# Designing a nanobody against a nitrogenase-associated protein

The target is a nitrogenase-associated protein from Gammaproteobacteria.

Target sequence: MARVVFYEKPGCHNNTLQKQWLTDSGHEVIARNLLTEAWTAERLLPFLAARPVSEWFNPAAPAIKSGEVNPTQLSAQEALILLILQPLLIRRPLLQVDNEYRQGFDPEEVKTWIGLSVPSEDEGNTDIQTCHKTVPCAETKPL

Starting nanobody, numbered sequentially along the chain: QVQLQESGGGLVQAGGSLRLSCAASGNHFGLRFMGWYRQAPGKEREFVAAISRGGSTEYADSVKGRFTISRDNAKNTVYLQMNSLKPEDTAVYYCASGGRKYWGQGTQVTVSS

This is the structural model for those sequences.
């Protein structure tokens, strides 16, 4: 049993499912709103540093899809600046257990790390790590 | 295709102020991220400040409290208000998109002691 701080986009279907899997696996989940969190480079970098800079970014974000931001052309410092300026660019979720940090939700990685039981009907969902148009991240919430 | 044009550079006494402007053309909807960089003689280009379309800002530690970035989305223009200028702020200042895809030609700022 682990106490998982889970930084999410509220209303994201995939993040909701991931939290349910963690809870069903016997973990305590503490959800935080990634989009409104007071990020600094110091706070954010531990979640990201194990991966290449290009993997820090949400590929479904409008600035990425339009080509305004190309993560493969950014230094780590430049990437952190943009992610803090617009947290929607951050590839979700961010996970913290004690002093251990992860970005994204790969079921096999989480299973190895802290334990995870995924129901059979969900086992083949490879798009669980992002809120993409192919899997509704939230019902279209009018803004 | 976006073109960025800086203006407002010049010579100023230490402790003085300048306001830089960066006009973006060829962009009907504006860029989501805009920023300022600077390069002093013999040094690498360094980050100064950035602003999102929604008004969120980030600053280099060396300029926090002295510089203010702002933008006018209707005019596609970004500003850098530079107060309490020091000789070490002397550099060519560049406007850039936050993804570094587009760069201006630069404007010289010289702060005399």
């Amino acid at each position: 049993m682990a106490r998982v701080v889970f930084y999410e986009k509220p209303g994201c279907h995939n993040n909701t499912l991931q939290k349910q899997w963690l809870t069903d696996s016997g973990h305590e989940v503490i959800a935080r709103n990634l989009l409104t969190e007071a990020w600094t480079a110091e706070r954010l970098l531990p979640f990201l540093a194990a991966r290449p800079v290009s993997e820090w970014f949400n590929p479904a974000a409008p600035a990425i899809k339009s080509g305004e931001v190309n993560p493969t052309q950014l230094s780590a410092q430049e990437a952190l600046i943009l992610l803090i300026l617009q947290p929607l660019l951050i590839r979700r979720p961010l996970l913290q257990v004690d002093n251990e940090y992860r970005q994204g939700f790969d079921p096999e990685e989480v299973k190895t790390w802290i334990g995870l039981s995924v129901p059979s009907e969900d086992e083949g969902n490879t798009d669980i790590q992002t809120c993409h148009k192919t899997v509704p991240c939230a019902e279209t919430k009018p803004l | 295709q976006v073109q960025l044009q800086e203006s407002g550079g010049g010579l100023v006494q230490a402790g003085g102020s300048l306001r830089l402007s960066c006009a973006a053309s060829g962009n009907h909807f504006g860029l989501r991220f805009m920023g300022w960089y600077r390069q002093a003689p013999g040094k690498e280009r360094e980050f100064v400040a950035a602003i999102s379309r929604g008004g969120s800002t980030e600053y280099a530690d060396s300029v926090k409290g002295r510089f203010t970035i702002s933008r006018d989305n209707a005019k596609n223009t970004v500003y850098l208000q530079m107060n309490s200028l020091k000789p070490e702020d002397t550099a060519v200042y560049y406007c850039a998109s936050g993804g570094r895809k587009y760069w201006g030609q630069g404007t010289q700022v010289t702060v005399s002691s």

All structures and effects on binding described here are computed rather than measured, and may be mistaken.

## 1. E58V

The binder's Glu58, in CDR2, lies against target Ile81, Ile84 and Leu85. What does E58V do?

Predicted binding is stronger, and this design becomes the current lead. Val58 keeps target Ile84 and Leu85, while binder Ser56 now also meets Leu85. This hydrophobic stretch of helix probably suits a small nonpolar side chain better than a charged one.

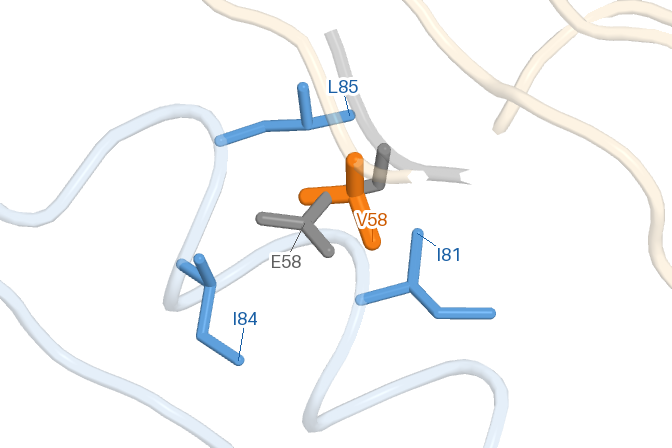
E58V with target Ile81, Ile84 and Leu85; the old side chain is gray, the new one orange and the target's residues blue. Here and below, any dashes link polar atoms that lie close in one sampled model; the description keeps to bonds found in a majority of the models.

## 2. F33N

In CDR1, binder Phe33 contacts target Val69, Leu82, Leu85, Gln86 and Leu89, with a backbone hydrogen bond to Glu68. How does F33N fare?

The calculation strongly disfavors it. No reliable binding pose emerges, so the new contacts are unknown. A short, polar asparagine is probably unable to cover this largely hydrophobic patch.

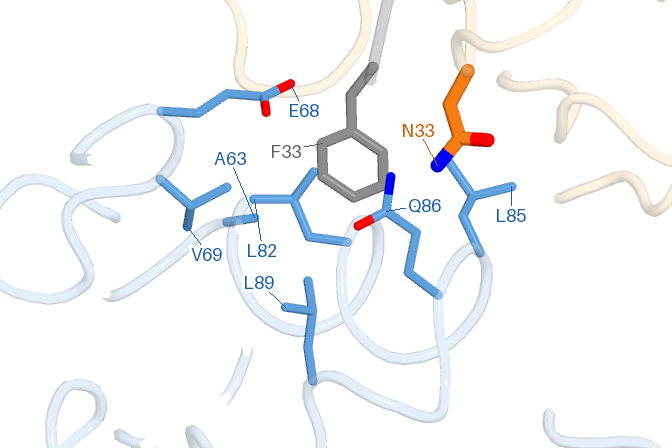
F33N with target Val69, Leu82, Leu85 and Leu89.

## 3. S52N and S56N

Binder Ser52 grazes target Leu85, and binder Ser56 rests against it. What follows from making S52N and S56N together?

The pair is computed to be favorable and joins E58V in the current lead. Asn52 sits against target Leu85 and hydrogen-bonds to its backbone and to Gln86. Asn56 only brushes Leu85, and binder Phe33 gains target Ala63. The longer amide at 52 may reach partners that serine cannot, but neither substitution can be credited alone.

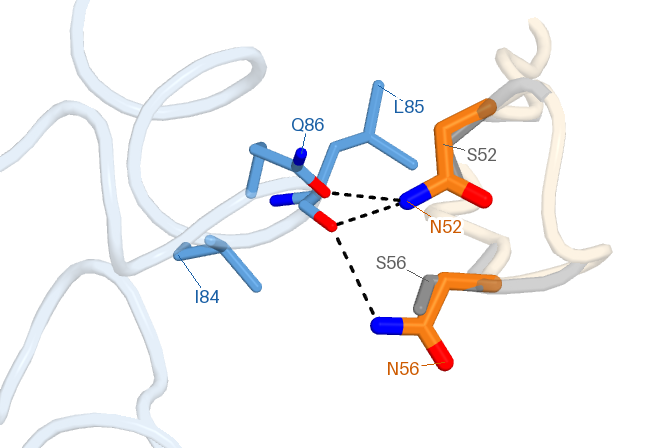
S52N and S56N with target Ile84, Leu85 and Gln86.

## 4. R32F and N52D

Binder Arg32 contacts target Pro62, Ala63 and Glu68, hydrogen-bonds to Ser66, and makes a salt bridge and a backbone hydrogen bond with Glu68. Binder Asn52 bonds to target Leu85 and Gln86. What happens with R32F plus N52D?

Predicted binding is much weaker. Phe32 keeps the packing and backbone bond but loses the salt bridge and Ser66 bond, while Asp52 loses both hydrogen bonds. Binder Phe33 and Val58 also part from target Ala63 and Ile84, respectively. Either substitution, or both, could be responsible.

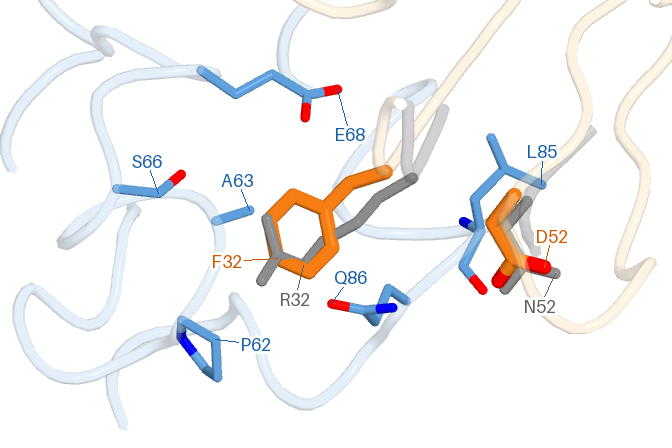
R32F and N52D with target Pro62, Ser66, Glu68, Leu85 and Gln86.

## 5. F33Y

Binder Phe33 sits among target Ala63, Val69, Leu82, Leu85, Gln86 and Leu89. What is the effect of adding a hydroxyl through F33Y?

It is predicted to destabilize the complex greatly. Tyr33 retains the same contacts, although binder Asn52 loses its bond to target Gln86. The contacts explain little; one possibility is that the hydroxyl is costly to accommodate in such nonpolar surroundings.

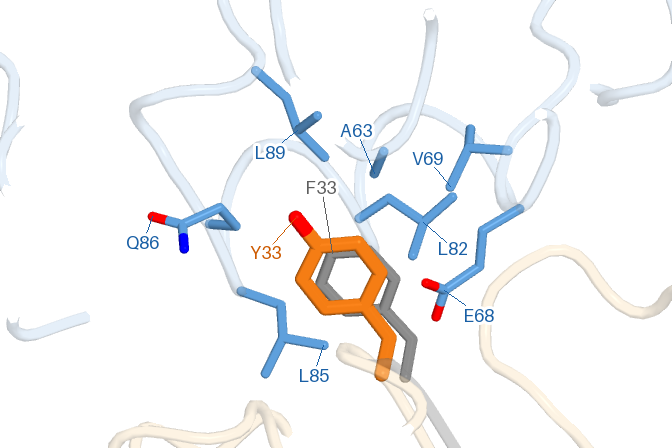
F33Y with target Ala63, Val69, Leu82, Leu85, Gln86 and Leu89.

## 6. R32Y

Binder Arg32 pairs its charge with target Glu68 and bonds to Ser66. How does R32Y compare?

Predicted binding is essentially unchanged, and the current lead keeps arginine. Tyr32 gives up both interactions but still lies against target Pro62, Ala63 and Glu68 and retains the backbone bond. The salt bridge therefore seems dispensable.

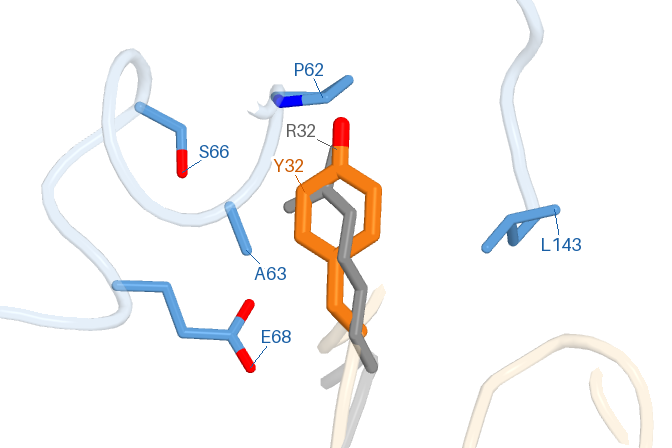
R32Y with target Pro62, Ala63, Ser66 and Glu68.

## 7. R32L

The same binder arginine spans target Pro62, Ala63 and Glu68. What does R32L bring?

This substitution is computed to be highly unfavorable. Leu32 keeps the backbone bond to target Glu68 but lies against Gln86 instead. Binder Phe33 loses target Ala63, and binder Val58 loses target Ile84. The cost may come from this wider loosening, since tyrosine removes the charge without a penalty.

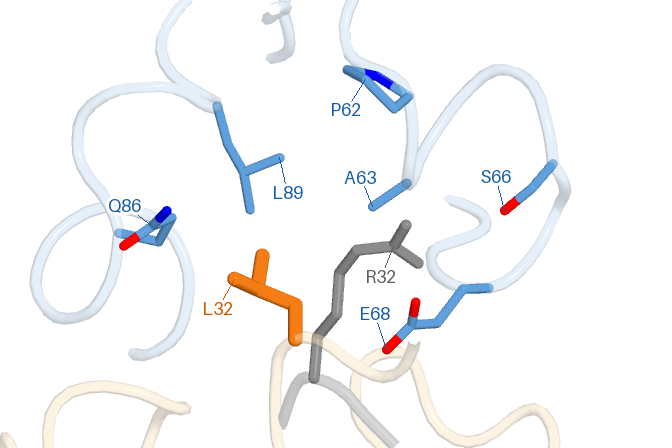
R32L with target Pro62, Ala63, Glu68 and Gln86.

## 8. N56L

Binder Asn56 makes only glancing contact with target Leu85. How does the complex respond to N56L?

The design is heavily disfavored by the calculation. Leu56 does settle against Leu85, but the binder shifts: its Arg32, Phe33 and Asn52 lose their links to target Ser66, Ala63 and Gln86, respectively. One local hydrophobic contact apparently comes at the expense of the overall fit.

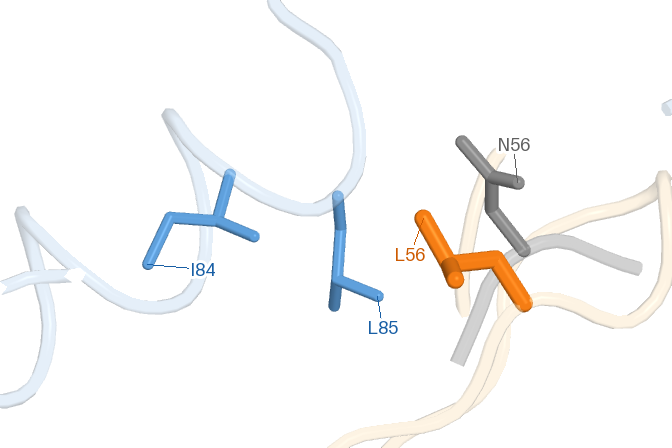
N56L with target Ile84 and Leu85.

## 9. G99V

In CDR3, binder Gly99 just reaches target Glu68 and Leu74. What happens when G99V adds a side chain?

Predicted binding is weaker. Val99 meets target Leu82, while binder Phe33 gains packing against target Glu68 and loses Leu89. Because both binder residues now contact Leu82, the valine may be nudging the ring from its preferred seat.

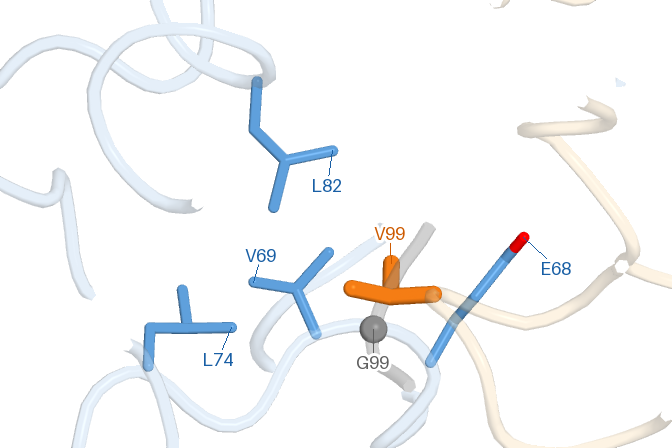
G99V with target Glu68, Val69, Leu74 and Leu82.

## 10. N52D

Binder Asn52 hydrogen-bonds to target Gln86 and the backbone of Leu85. What does N52D do on its own?

It is predicted to destabilize the complex severely, and the binder cannot be placed with confidence. Aspartate has nearly the same shape, but its side chain is negative and cannot donate a hydrogen bond to a backbone carbonyl. That probably matters here, and this substitution could suffice to explain design 4.

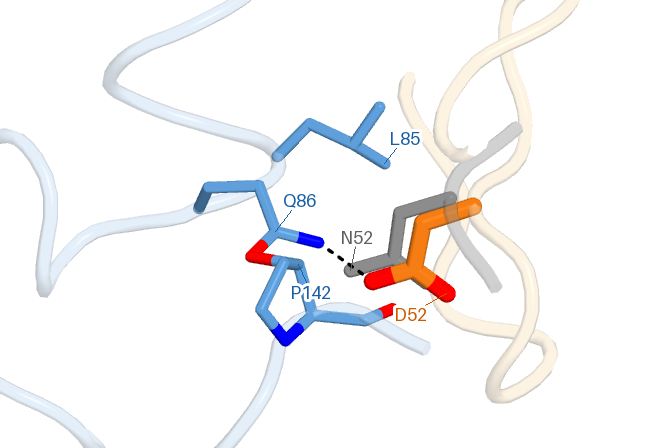
N52D with target Leu85, Gln86 and Pro142.

## 11. L31Y

In the current lead, binder Leu31 only skims target Glu68. How does L31Y turn out?

The calculation disfavors it by a wide margin and yields no dependable pose. Leucine's slight contact does not explain so large an effect.

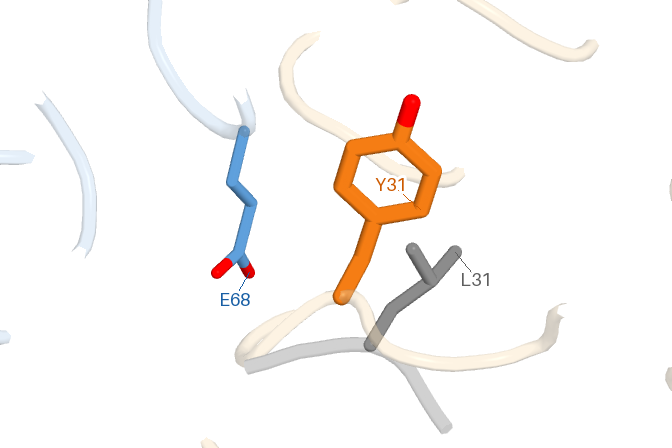
L31Y with target Glu68.

## 12. G99Y

Binder Gly99 has marginal contact with target Glu68 and Leu74. What comes of placing a ring there with G99Y?

Predicted binding is far weaker. Tyr99 reaches target Leu82 and the pose changes. Binder Ala50 gains target Leu85, but binder Arg32 leaves target Pro62, Ala63 and Ser66. Together with G99V, this suggests that position 99 has little room, with the larger side chain costing more.

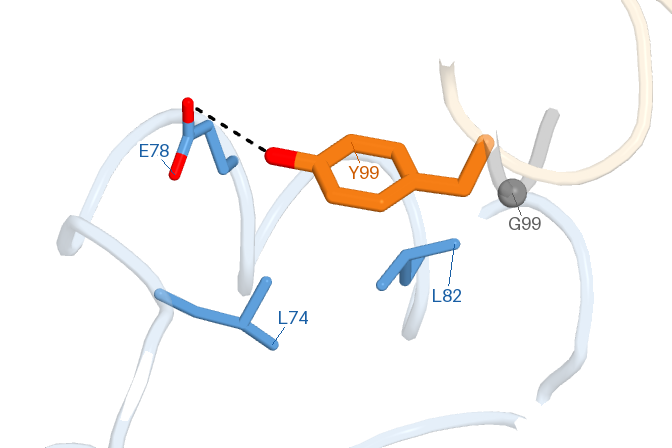
G99Y with target Leu74, Glu78 and Leu82, the old binder laid onto the new pose.

## 13. G98L

Next door, binder Gly98 lightly touches target Leu82. What is the result of G98L?

It is predicted to stabilize the complex and is carried into the current lead. Leu98 makes only light contact with target Ile81 and Leu82. It may shield the edge of that hydrophobic surface or restrict the loop's flexibility, but the contacts do not settle the reason.

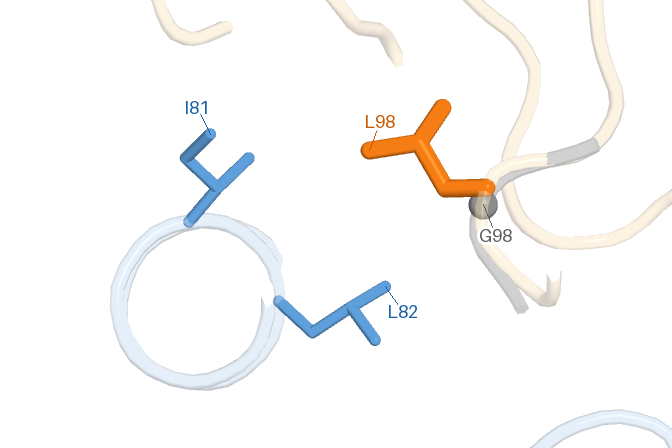
G98L with target Ile81 and Leu82.

## 14. R32N

In this lead, binder Arg32 still contacts target Pro62 and Ala63 and forms the Glu68 salt bridge, though it no longer bonds to Ser66. What does R32N change?

The substitution is computed to be about neutral and is not kept. Asn32 retains only the backbone hydrogen bond to target Glu68, suggesting that arginine's side-chain contacts add little net benefit.

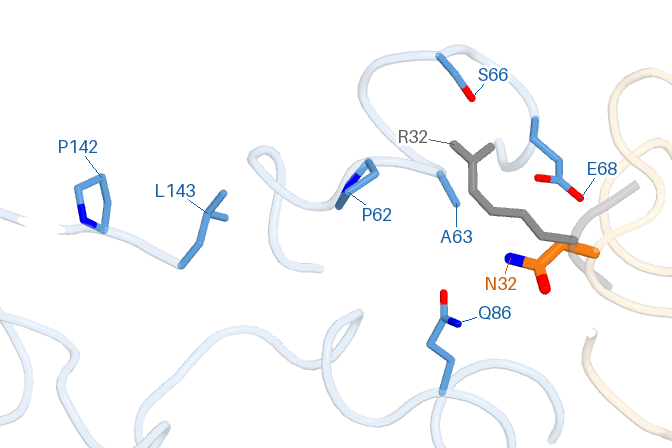
R32N with target Pro62, Ala63, Ser66 and Glu68.

## 15. R32I and S97N

Binder Arg32 pairs with target Glu68, whereas binder Ser97 has no consistent target partner. How do R32I and S97N fare together?

The calculation shows no clear preference, so the current lead stands. Ile32 rests against Glu68 and keeps the backbone bond, Asn97 grazes the same residue, and binder Arg100 now forms a salt bridge with it. That bridge might offset a loss, but the individual effects cannot be separated.

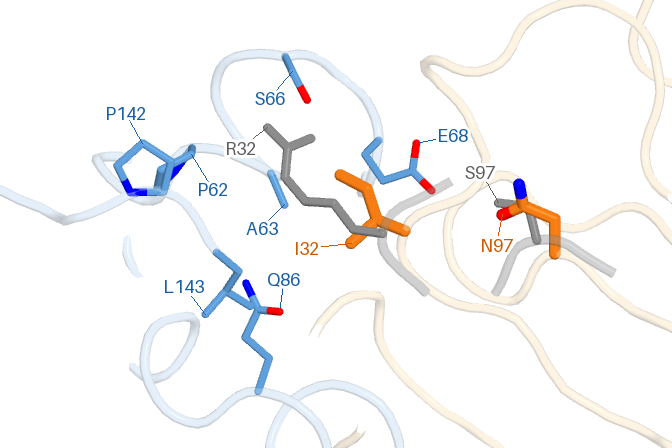
R32I and S97N with target Pro62, Ala63 and Glu68.

## 16. L31F

Binder Leu31 remains at the fringe of target Glu68. What does L31F do?

Predicted binding stays about level, and leucine is retained. Phe31 makes the same faint contact. A ring can apparently fit here, so the contrast with L31Y may reflect the hydroxyl or the lead's newly added Leu98.

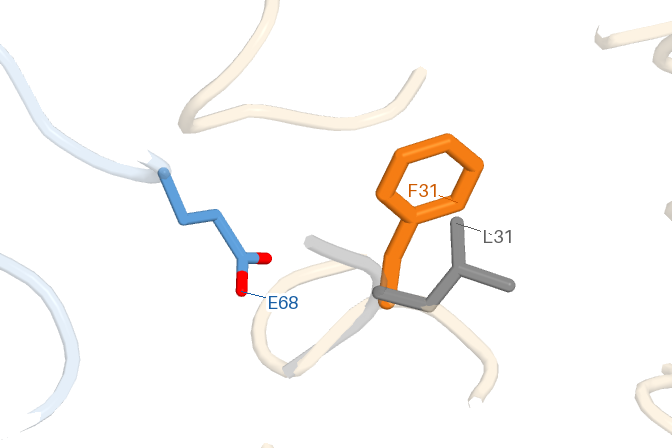
L31F with target Glu68.

## 17. L31M and R53L

Binder Leu31 brushes target Glu68, and binder Arg53 brushes target Leu143. What follows from L31M with R53L?

The pair makes little computed difference and is not adopted. Met31 still only grazes Glu68, and Leu53 has no lasting target contact. Both positions appear peripheral to the interface.

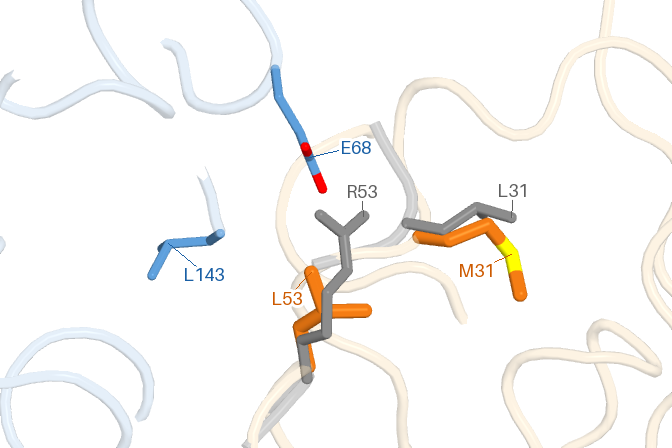
L31M and R53L with target Glu68 and Leu143.

## 18. F33M and N52E

Binder Phe33 contacts target Ala63, Val69, Leu82, Leu85, Gln86 and Leu89, while binder Asn52 bonds to the backbone of Leu85. How do F33M and N52E compare?

The combination is computed to be unfavorable. Met33 holds only target Leu82 and Leu85, Glu52 touches Leu85 without the hydrogen bond, and binder Arg32 loses target Ala63. Reduced packing and the missing donor are both plausible causes, and this design does not distinguish them.

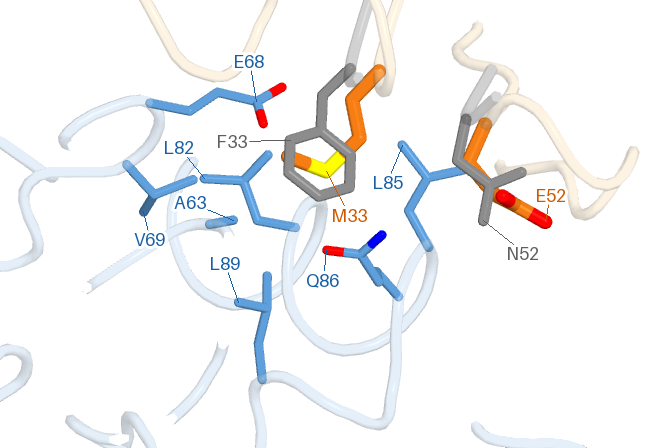
F33M and N52E with target Ala63, Val69, Leu82, Leu85, Gln86 and Leu89.

## The final design

The best design overall is design 13, carrying E58V, S52N, S56N and G98L. Its predicted binding is much stronger than that of the starting nanobody, and its interface is modelled with confidence.

Final sequence: QVQLQESGGGLVQAGGSLRLSCAASGNHFGLRFMGWYRQAPGKEREFVAAINRGGNTVYADSVKGRFTISRDNAKNTVYLQMNSLKPEDTAVYYCASLGRKYWGQGTQVTVSS

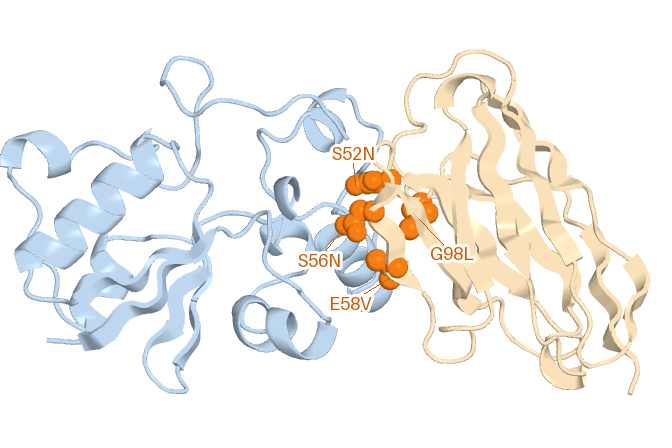
The whole final complex, with the target pale blue, the binder pale orange and side chains that differ from the start as orange spheres.

## What this target wants from a binder

The predictions favor nonpolar cover for the target's helical residues Ile81, Leu82, Ile84, Leu85 and Leu89. Binder Phe33 is central, also reaching target Ala63 and Val69, and is much preferred to asparagine or tyrosine. Binder Phe47 covers target Ile81, and valine is preferred to glutamate at binder position 58, beside target Ile84 and Leu85. Leucine is favored over glycine at binder position 98 despite its light contact.

In CDR2, the predictions favor neutral amides: in the final model, binder Asn52 and Asn56 both hydrogen-bond to the backbone of target Leu85. Binder position 32 makes a backbone hydrogen bond with target Glu68 and does not appear to need a positive charge, accepting tyrosine or asparagine in place of arginine.

The calculations argue against polar groups at binder position 33, a negative charge at 52, leucine at 32 or 56, tyrosine at 31, and added bulk at 99, where glycine remains the favored residue.